Fitting a minibinder to a c-type cytochrome

The surface this binder covers is a short helix and its flanking loops on a c-type cytochrome from Rhodobacterales. Glycine, alanine, proline and isoleucine lie there beside long, charged arginines. All structures and changes in binding described here are computed, not measured.

The target sequence is: MLRAASLLFVSFAVTPAWATENGLGQGIFNTNCIICHGETGAGDDETPDIRGIPLGALRRALHGFDKMPEFALDDDAVAALHAYLRSLDPES

The starting binder, 72 residues long, is: SLKEELEELVENPPNEDDPRVITVAYDAVQIGEPELLELLKKAIKKYPEFYKKLAKFLGNKKTIEFVKKALQ

Modelled complex:
């Protein structure tokens, strides 16, 4: 009845097209990045802060260097991840 | 060549979307020849707001420290 529909409506109301793109980026972040860079992307003494990272720096980092592995993300995934990291920037 | 890429960074505004800026900066610092380091330093001083934003994202501690020192 209406209670089940209300739960589904909450899901619909939260996911405009822009939020869906950010949701993909958050999913990629949670799967690949959060273990090392933290829930906020702030990093720590060992792992850099990546909040607000420019696209060029993100693209370079995803090819791997030093302790950071290479990640095989296609262009749409990189763009979604970039948008999510930009949304985490405390100065945006 | 790396020298030519560094000269291009001095002459032209850097592109935030281009991963090559980071590669060029890294290579210059790793090679460490004075001519290359002076060109990189010149580019950093010419575009300080770009390199100030970029510095923490360079991914290599030696390169980060060089860029931060050049910005002082």
């Amino acid at each position: 009845m209406l209670r089940a529909a209300s739960l589904l409506f909450v899901s619909f109301a939260v996911t405009p097209a822009w939020a869906t793109e950010n949701g993909l980026g958050q999913g990629i972040f949670n799967t690949n990045c959060i273990i090392c860079h933290g829930e906020t992307g702030a990093g720590d003494d060992e792992t850099p802060d990546i909040r607000g990272i420019p696209l060029g720096a993100l693209r370079r980092a995803l090819h791997g260097f030093d302790k950071m592995p290479e990640f095989a993300l296609d262009d749409d995934a990189v763009a979604a991840l970039h948008a999510y990291l930009r949304s985490l920037d405390p100065e945006s | 060549s790396l020298k030519e890429e560094l000269e291009e960074l001095v002459e032209n505004p850097p592109n935030e979307d281009d991963p090559r800026v980071i590669t060029v900066a890294y290579d210059a610092v790793q090679i460490g020849e004075p001519e290359l380091l002076e060109l990189l330093k010149k580019a950093i001083k010419k575009y300080p707001e770009f390199y100030k934003k970029l510095a923490k994202f360079l991914g290599n501690k030696k390169t980060i420290e060089f860029v931060k020192k050049a910005l002082q």

Each step mutates the reference, meaning the best design so far, which at first is the starting binder. Mutations always refer to binder residues.

The first step makes p.Asp27Leu in the binder's second helix and p.Leu58Ile in its fourth, where neither original residue steadily touches the target. Is the variant expected to keep, gain or lose binding? It is likely to lose a great deal, and it has no reliable placement on the target. The contacts do not explain why.

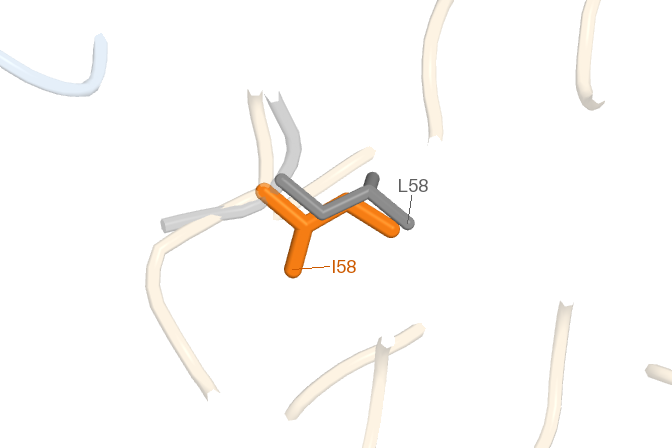
The site of p.Leu58Ile has no target residue near enough to draw; close-ups show the old side chain in gray, the new in orange and target residues in blue. Throughout, dashed lines are the polar contacts of just the one model drawn; the text goes by what most predictions agree on, which may be fewer bonds.

In a binder loop, Glu16 rests on target Pro54 and shares a backbone hydrogen bond with Gly56, while Asp17 contacts target Leu55 and Arg59. From the second and fourth helices, Ile22 meets target Ala57 and Arg60, and Phe57 covers target Ile50, Ile53 and Pro54. Should we keep or cut p.Glu16Asn, p.Asp17Glu, p.Ile22Ser and p.Phe57Leu? Cut; predicted binding worsens sharply, and no clear pose emerges. Shrinking two nonpolar side chains may remove useful packing.

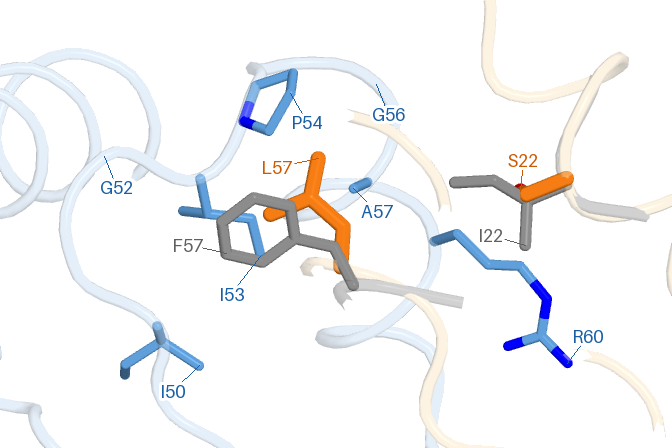
Mutations p.Phe57Leu and p.Ile22Ser are laid onto the reference pose near target Ile50, Ile53, Pro54 and Arg60.

Binder Asp18 grazes target Gly56, and Pro19, in the second helix, lies against target Gly56, Arg59 and Arg60. With p.Asp18Lys and p.Pro19Ile, does the binder hold on any differently? Yes, its predicted hold is far weaker and its position uncertain. A lysine brought near the target's arginines may be repelled.

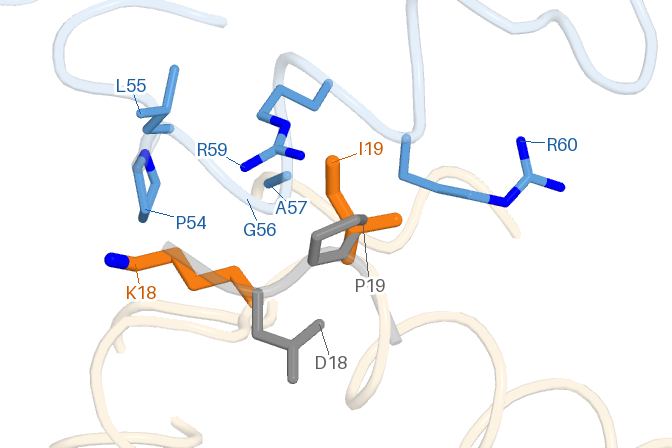
Mutations p.Pro19Ile and p.Asp18Lys are overlaid on the reference pose beside target Gly56, Arg59 and Arg60.

Binder Glu16 and Phe57 both lean on target Pro54. How do p.Glu16Asn and p.Phe57Met affect binding strength? Computed strength falls steeply, leaving no dependable pose. Flexible methionine may be a poor substitute for a flat ring, though the loop mutation could also be responsible.

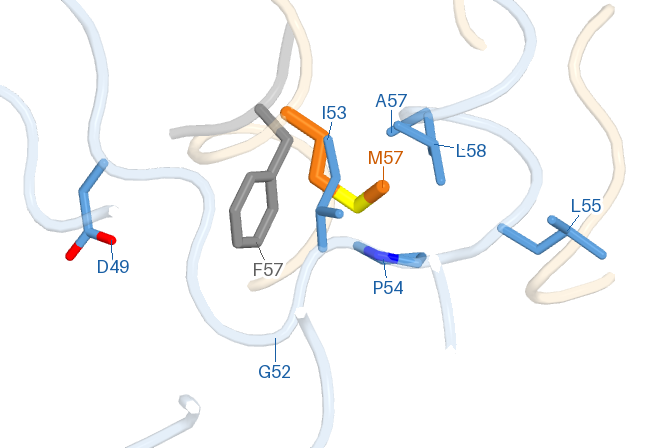
Mutation p.Phe57Met appears on the reference pose with target Gly52, Ile53 and Pro54.

The next step combines p.Glu16Gln, p.Asp17His, p.Lys56Leu and p.Phe57Met. It alters the loop touching target Pro54 and Leu55, the ring over target Ile53, and a lysine that brushes target Pro48 and Asp49. What is this likely to do to binding? Likely diminish it greatly. The binder finds no settled position, perhaps because loop and ring are disturbed together.

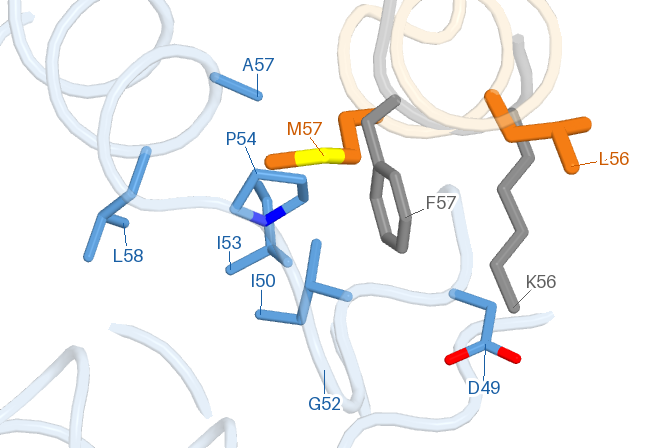
Mutations p.Phe57Met and p.Lys56Leu are set on the reference pose near target Asp49, Ile50, Ile53 and Pro54.

Binder Asp17 adjoins target Leu55, and Phe57 sits on the target's isoleucines. Would you expect p.Asp17Glu with p.Phe57Tyr to keep, gain or lose binding? A large loss is predicted, with no trustworthy pose. Tyrosine's hydroxyl may be costly to bury against nonpolar residues, but its effect is not separated from that of the longer acid.

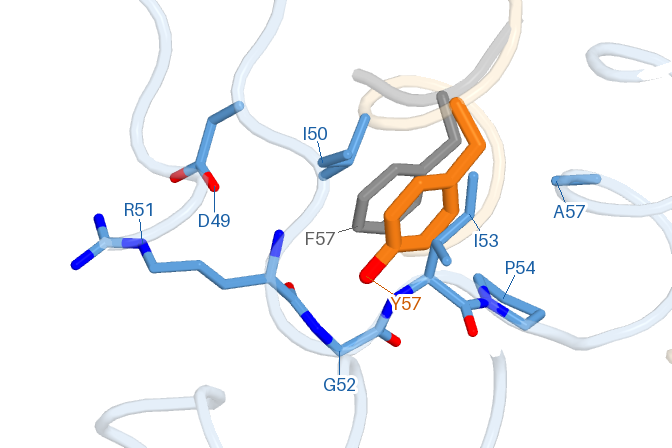
Mutation p.Phe57Tyr is laid onto the reference pose beside target Ile50, Ile53 and Pro54.

Now p.Pro19Ser replaces the proline against target Gly56, Arg59 and Arg60, and p.Lys56Tyr replaces the lysine skimming target Pro48 and Asp49. Keep, cut or indifferent? Cut; modelled binding is far worse and the placement unclear. Either less packing at the first site or added bulk at the second might contribute.

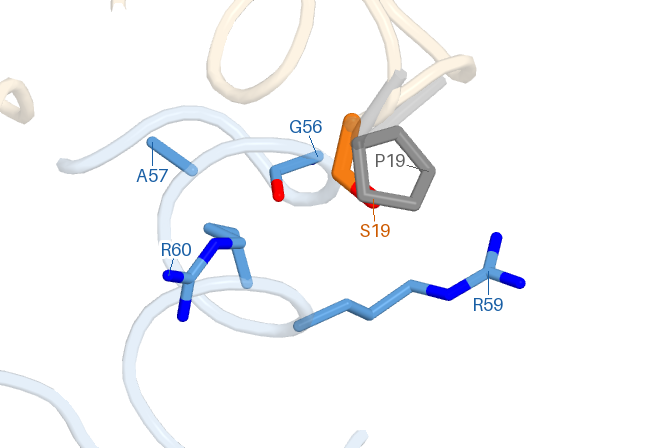
Mutation p.Pro19Ser is overlaid on the reference pose with target Gly56, Ala57, Arg59 and Arg60.

Binder Glu16 and Pro19 both contact target Gly56. If we swap in p.Glu16Thr and p.Pro19Asp, does the hold change? Yes, it is predicted to weaken, and the new contacts cannot be read reliably. Threonine branches close to the backbone and might distort the hydrogen-bonded loop.

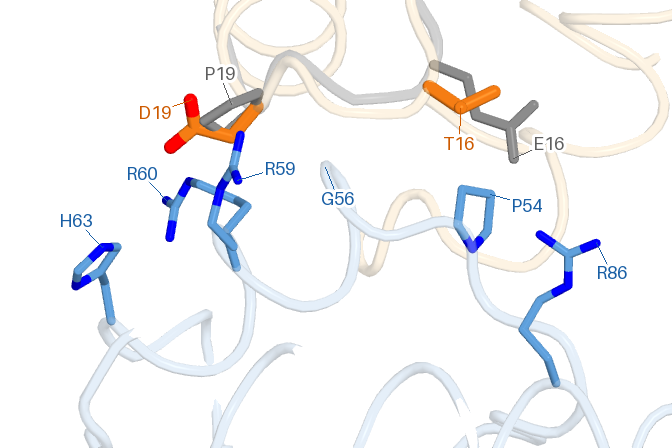
Mutations p.Glu16Thr and p.Pro19Asp are shown with target Pro54, Gly56, Arg59 and Arg60.

Binder Lys56 only just reaches target Pro48 and Asp49, and Gly59, in a loop, lightly touches target Phe65 and Asp66. What is the impact of p.Lys56Arg and p.Gly59Thr? Predicted binding strength decreases, without a well-defined pose. Such faint contacts explain little, although the loop may need glycine's backbone freedom.

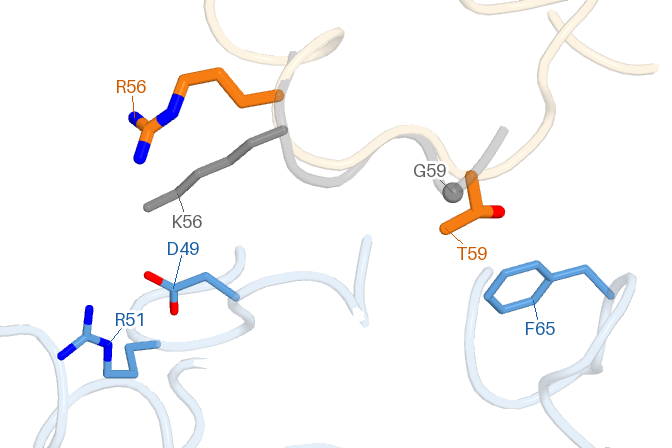
Mutations p.Gly59Thr and p.Lys56Arg appear with target Asp49, Arg51 and Phe65.

In the binder's second helix, Ile22 lies against target Ala57 and Arg60, while Tyr26 has no lasting contact. What are p.Ile22Pro and p.Tyr26Phe likely to do to binding? Likely enhance it, and this variant becomes the reference. Pro22 retains the contact with target Arg60, and Phe26 now meets target Phe65. Dropping the hydroxyl plausibly helps the two rings pack, and proline is often tolerated near a helix's beginning, but neither mutation can be credited alone.

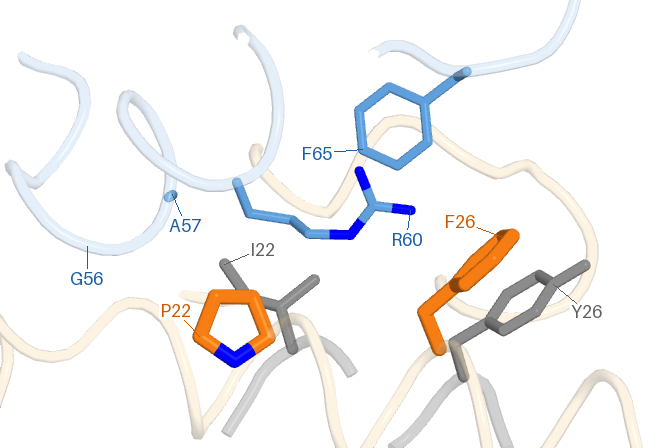
Mutations p.Ile22Pro and p.Tyr26Phe are shown beside target Ala57, Arg60 and Phe65.

Binder Glu16 still contacts target Pro54 and Gly56, and Leu54, in the fourth helix, grazes target Ala57. Are p.Glu16Met and p.Leu54Val expected to keep, gain or lose binding? They are likely to lose much of it, and the binder cannot be placed with confidence. Methionine may not suit the loop, or the shorter valine may loosen the helix's packing.

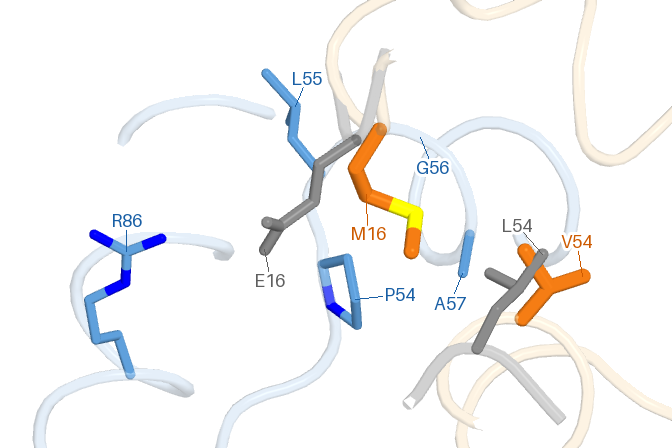
Mutations p.Glu16Met and p.Leu54Val are set on the reference pose near target Pro54, Gly56 and Ala57.

Binder Glu16 and Asp18 lie by target Gly56, Pro19 rests on target Arg59, and Thr23 brushes target Arg60. What is the call on p.Glu16Asn, p.Asp18Ser, p.Pro19Glu and p.Thr23Tyr? Cut; computed binding worsens greatly, with no convincing pose. Remodelling the junction of loop and second helix may spoil its fit, though no single cause can be identified.

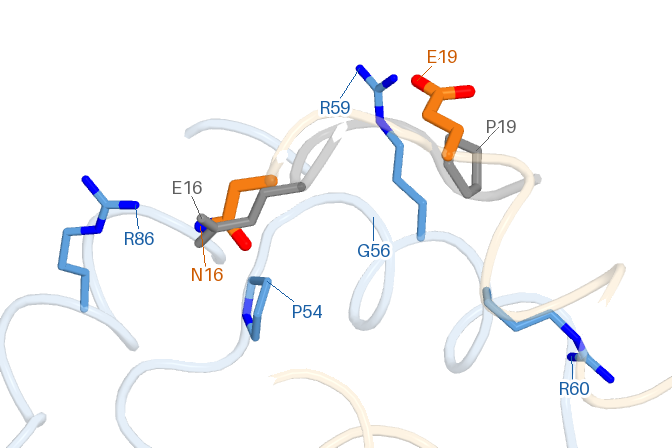
Mutations p.Pro19Glu and p.Glu16Asn are laid onto the reference pose by target Pro54, Gly56, Arg59 and Arg60.

Consider p.Glu16Asp, p.Pro19Asp, p.Gln30Asn and p.Phe57Arg. Glu16 touches target Pro54, Pro19 touches target Arg59, Gln30 in the second helix has no steady partner, and Phe57 covers target Ile50, Gly52, Ile53 and Pro54. Does the binder hold on differently? Yes, it is predicted to hold less well, and in a different pose. Asp16 has no stable contact, Asp19 merely skims target Gly56, Asn30 meets target Pro48, and Arg57 grazes target Arg86. A charged side chain probably cannot replace the ring on its nonpolar patch.

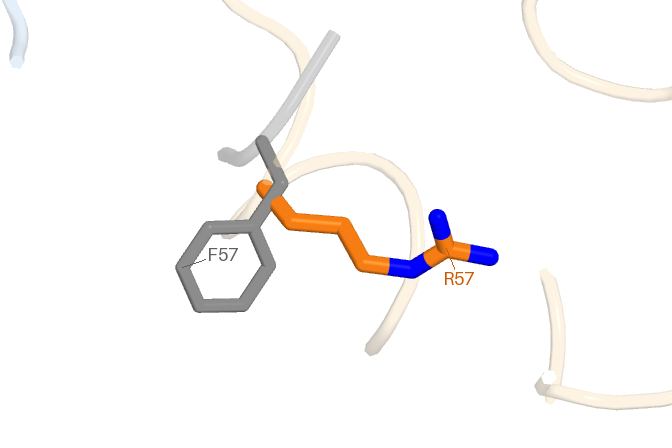
Mutation p.Phe57Arg is shown with the old binder laid onto the new pose and no target residue near enough to draw.

Binder Pro22 sits against target Arg60, and Phe57 occupies the patch around target Ile53. How do p.Pro22Asp and p.Phe57Tyr affect binding strength? The prediction is a large decrease, with the pose unresolved. Tyrosine at this position again accompanies a loss, suggesting an unwelcome hydroxyl, although removing the proline may matter too.

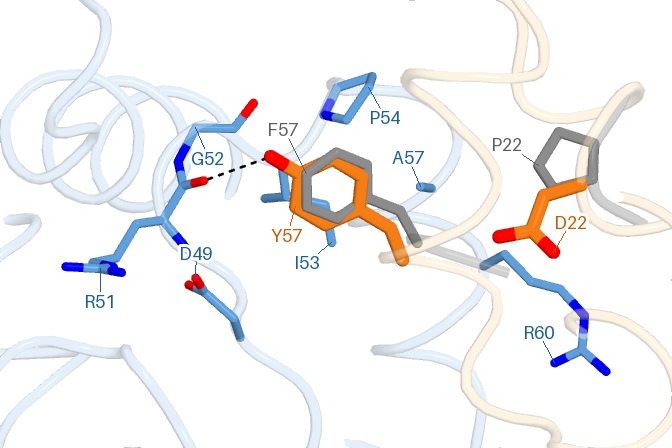
Mutations p.Phe57Tyr and p.Pro22Asp are overlaid on the reference pose near target Ile53, Pro54 and Arg60.

Neither binder Asn15, in a loop, nor Thr63, in the fifth helix, makes steady contact with the target. What are p.Asn15Asp and p.Thr63Phe likely to do to binding? Likely enhance it greatly, and both enter the reference. The new residues also lack steady contact, but binder Phe26 gains packing with target Arg60, Leu54 with target Ala57, and Leu58 with target Phe65, while Asp17 leaves target Leu55. The effect appears indirect, perhaps through a change in how the binder's helices settle together.

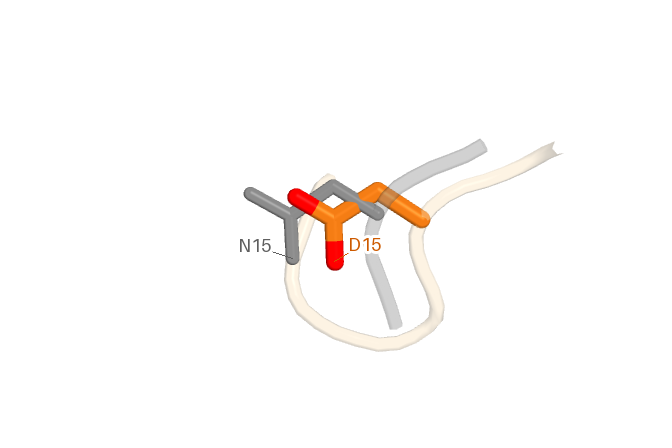
Mutation p.Asn15Asp is shown with no target residue close enough to draw.

Binder Glu7, in the first helix, has no regular target partner, while Pro19 lies on target Gly56 and Arg59. Should p.Glu7Lys with p.Pro19Asp keep, gain or lose binding? It is likely to keep about the same binding, so the reference stands. Lys7 stays off the interface and Asp19 touches the same target residues, suggesting that those contacts do not require proline.

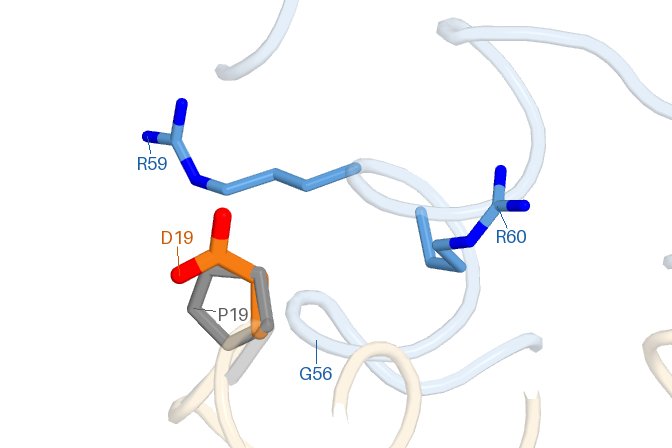
Mutation p.Pro19Asp appears beside target Gly56, Arg59 and Arg60.

Binder Phe26 contacts target Arg60 and Phe65, and Lys53, in the fourth helix, leans on target Pro54. Keep, cut or indifferent for p.Phe26Met and p.Lys53Arg? Indifferent; predicted binding is roughly flat, and neither is carried forward. Met26 packs against target Phe65 but not Arg60, and Arg53 only brushes target Gly52 and Pro54. A nonpolar side chain without a ring seems sufficient at binder position 26.

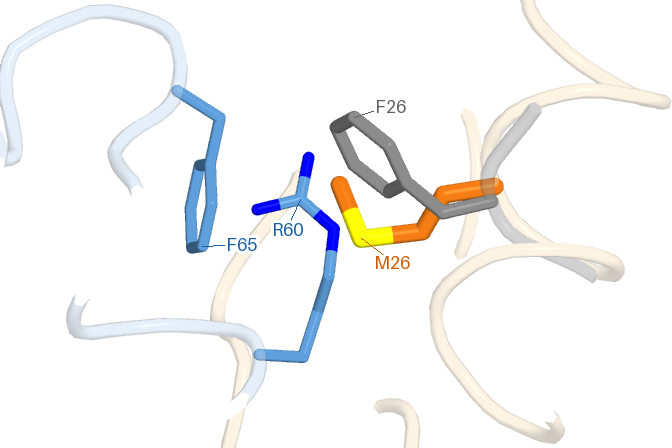
Mutation p.Phe26Met is shown with target Arg60 and Phe65.

Binder Pro19 rests on target Gly56 and Arg59, and loop residue Asn60 hydrogen-bonds to target Asp66. Binder Val24 and Glu65, in the second and fifth helices, have no steady contacts. Do p.Pro19Asp, p.Val24Ile, p.Asn60Gln and p.Glu65Asp change the hold? Yes, it is predicted to improve, and this variant becomes the reference. Asp19 keeps the proline's contacts, Ile24 and Asp65 remain off the interface, and Gln60 keeps the hydrogen bond while also reaching target Phe65. Glutamine's extra length may help, as may an acid near target Arg59, but their shares cannot be separated.

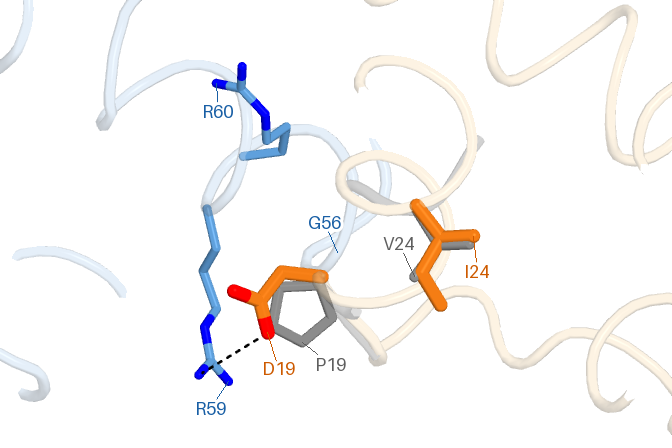
Mutations p.Pro19Asp and p.Val24Ile appear with target Gly56, Arg59 and Arg60.

This last reference is the best design overall, predicted to bind far better than the start. It carries p.Asn15Asp, p.Pro19Asp, p.Ile22Pro, p.Val24Ile, p.Tyr26Phe, p.Asn60Gln, p.Thr63Phe and p.Glu65Asp.

Its sequence is: SLKEELEELVENPPDEDDDRVPTIAFDAVQIGEPELLELLKKAIKKYPEFYKKLAKFLGQKKFIDFVKKALQ

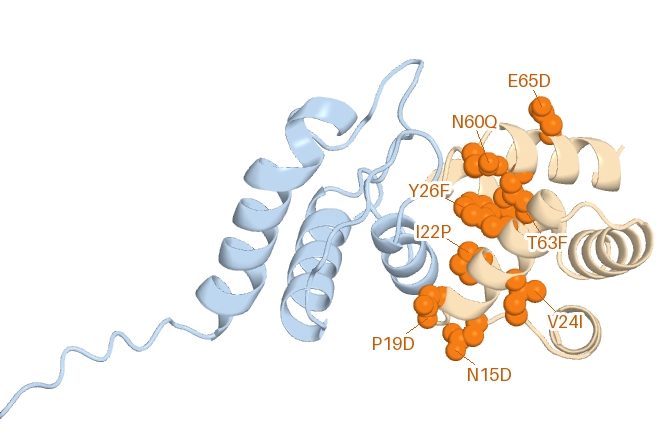
The final complex shows the target in pale blue and the binder in pale orange, with side chains that differ from the start as orange spheres.

For this target, the predictions favor phenylalanine at binder position 57, covering target Ile50, Gly52, Ile53 and Pro54. They also favor retaining binder Glu16, which joins Lys53 against target Pro54 and hydrogen-bonds through its backbone to target Gly56. Along the target helix, aspartate or proline at binder position 19 suits target Gly56 and Arg59, and binder Pro22 fits against target Arg60.

The favored designs also surround target Ala57, Ala61 and Phe65 with nonpolar side chains: leucines at binder positions 54 and 58, and phenylalanine or methionine at 26. An amide at binder position 60 supplies a hydrogen bond to target Asp66. Binder Asp15 and Phe63 are worth keeping as a pair, since they bring the largest predicted gain despite lying off the interface.

The predictions discourage trading binder Phe57 for leucine, methionine, tyrosine or arginine, and replacing Glu16 or Asp17. Every variant that does so is predicted to bind worse, although each carries other mutations, so the warning rests on a repeated pattern and not on any isolated substitution.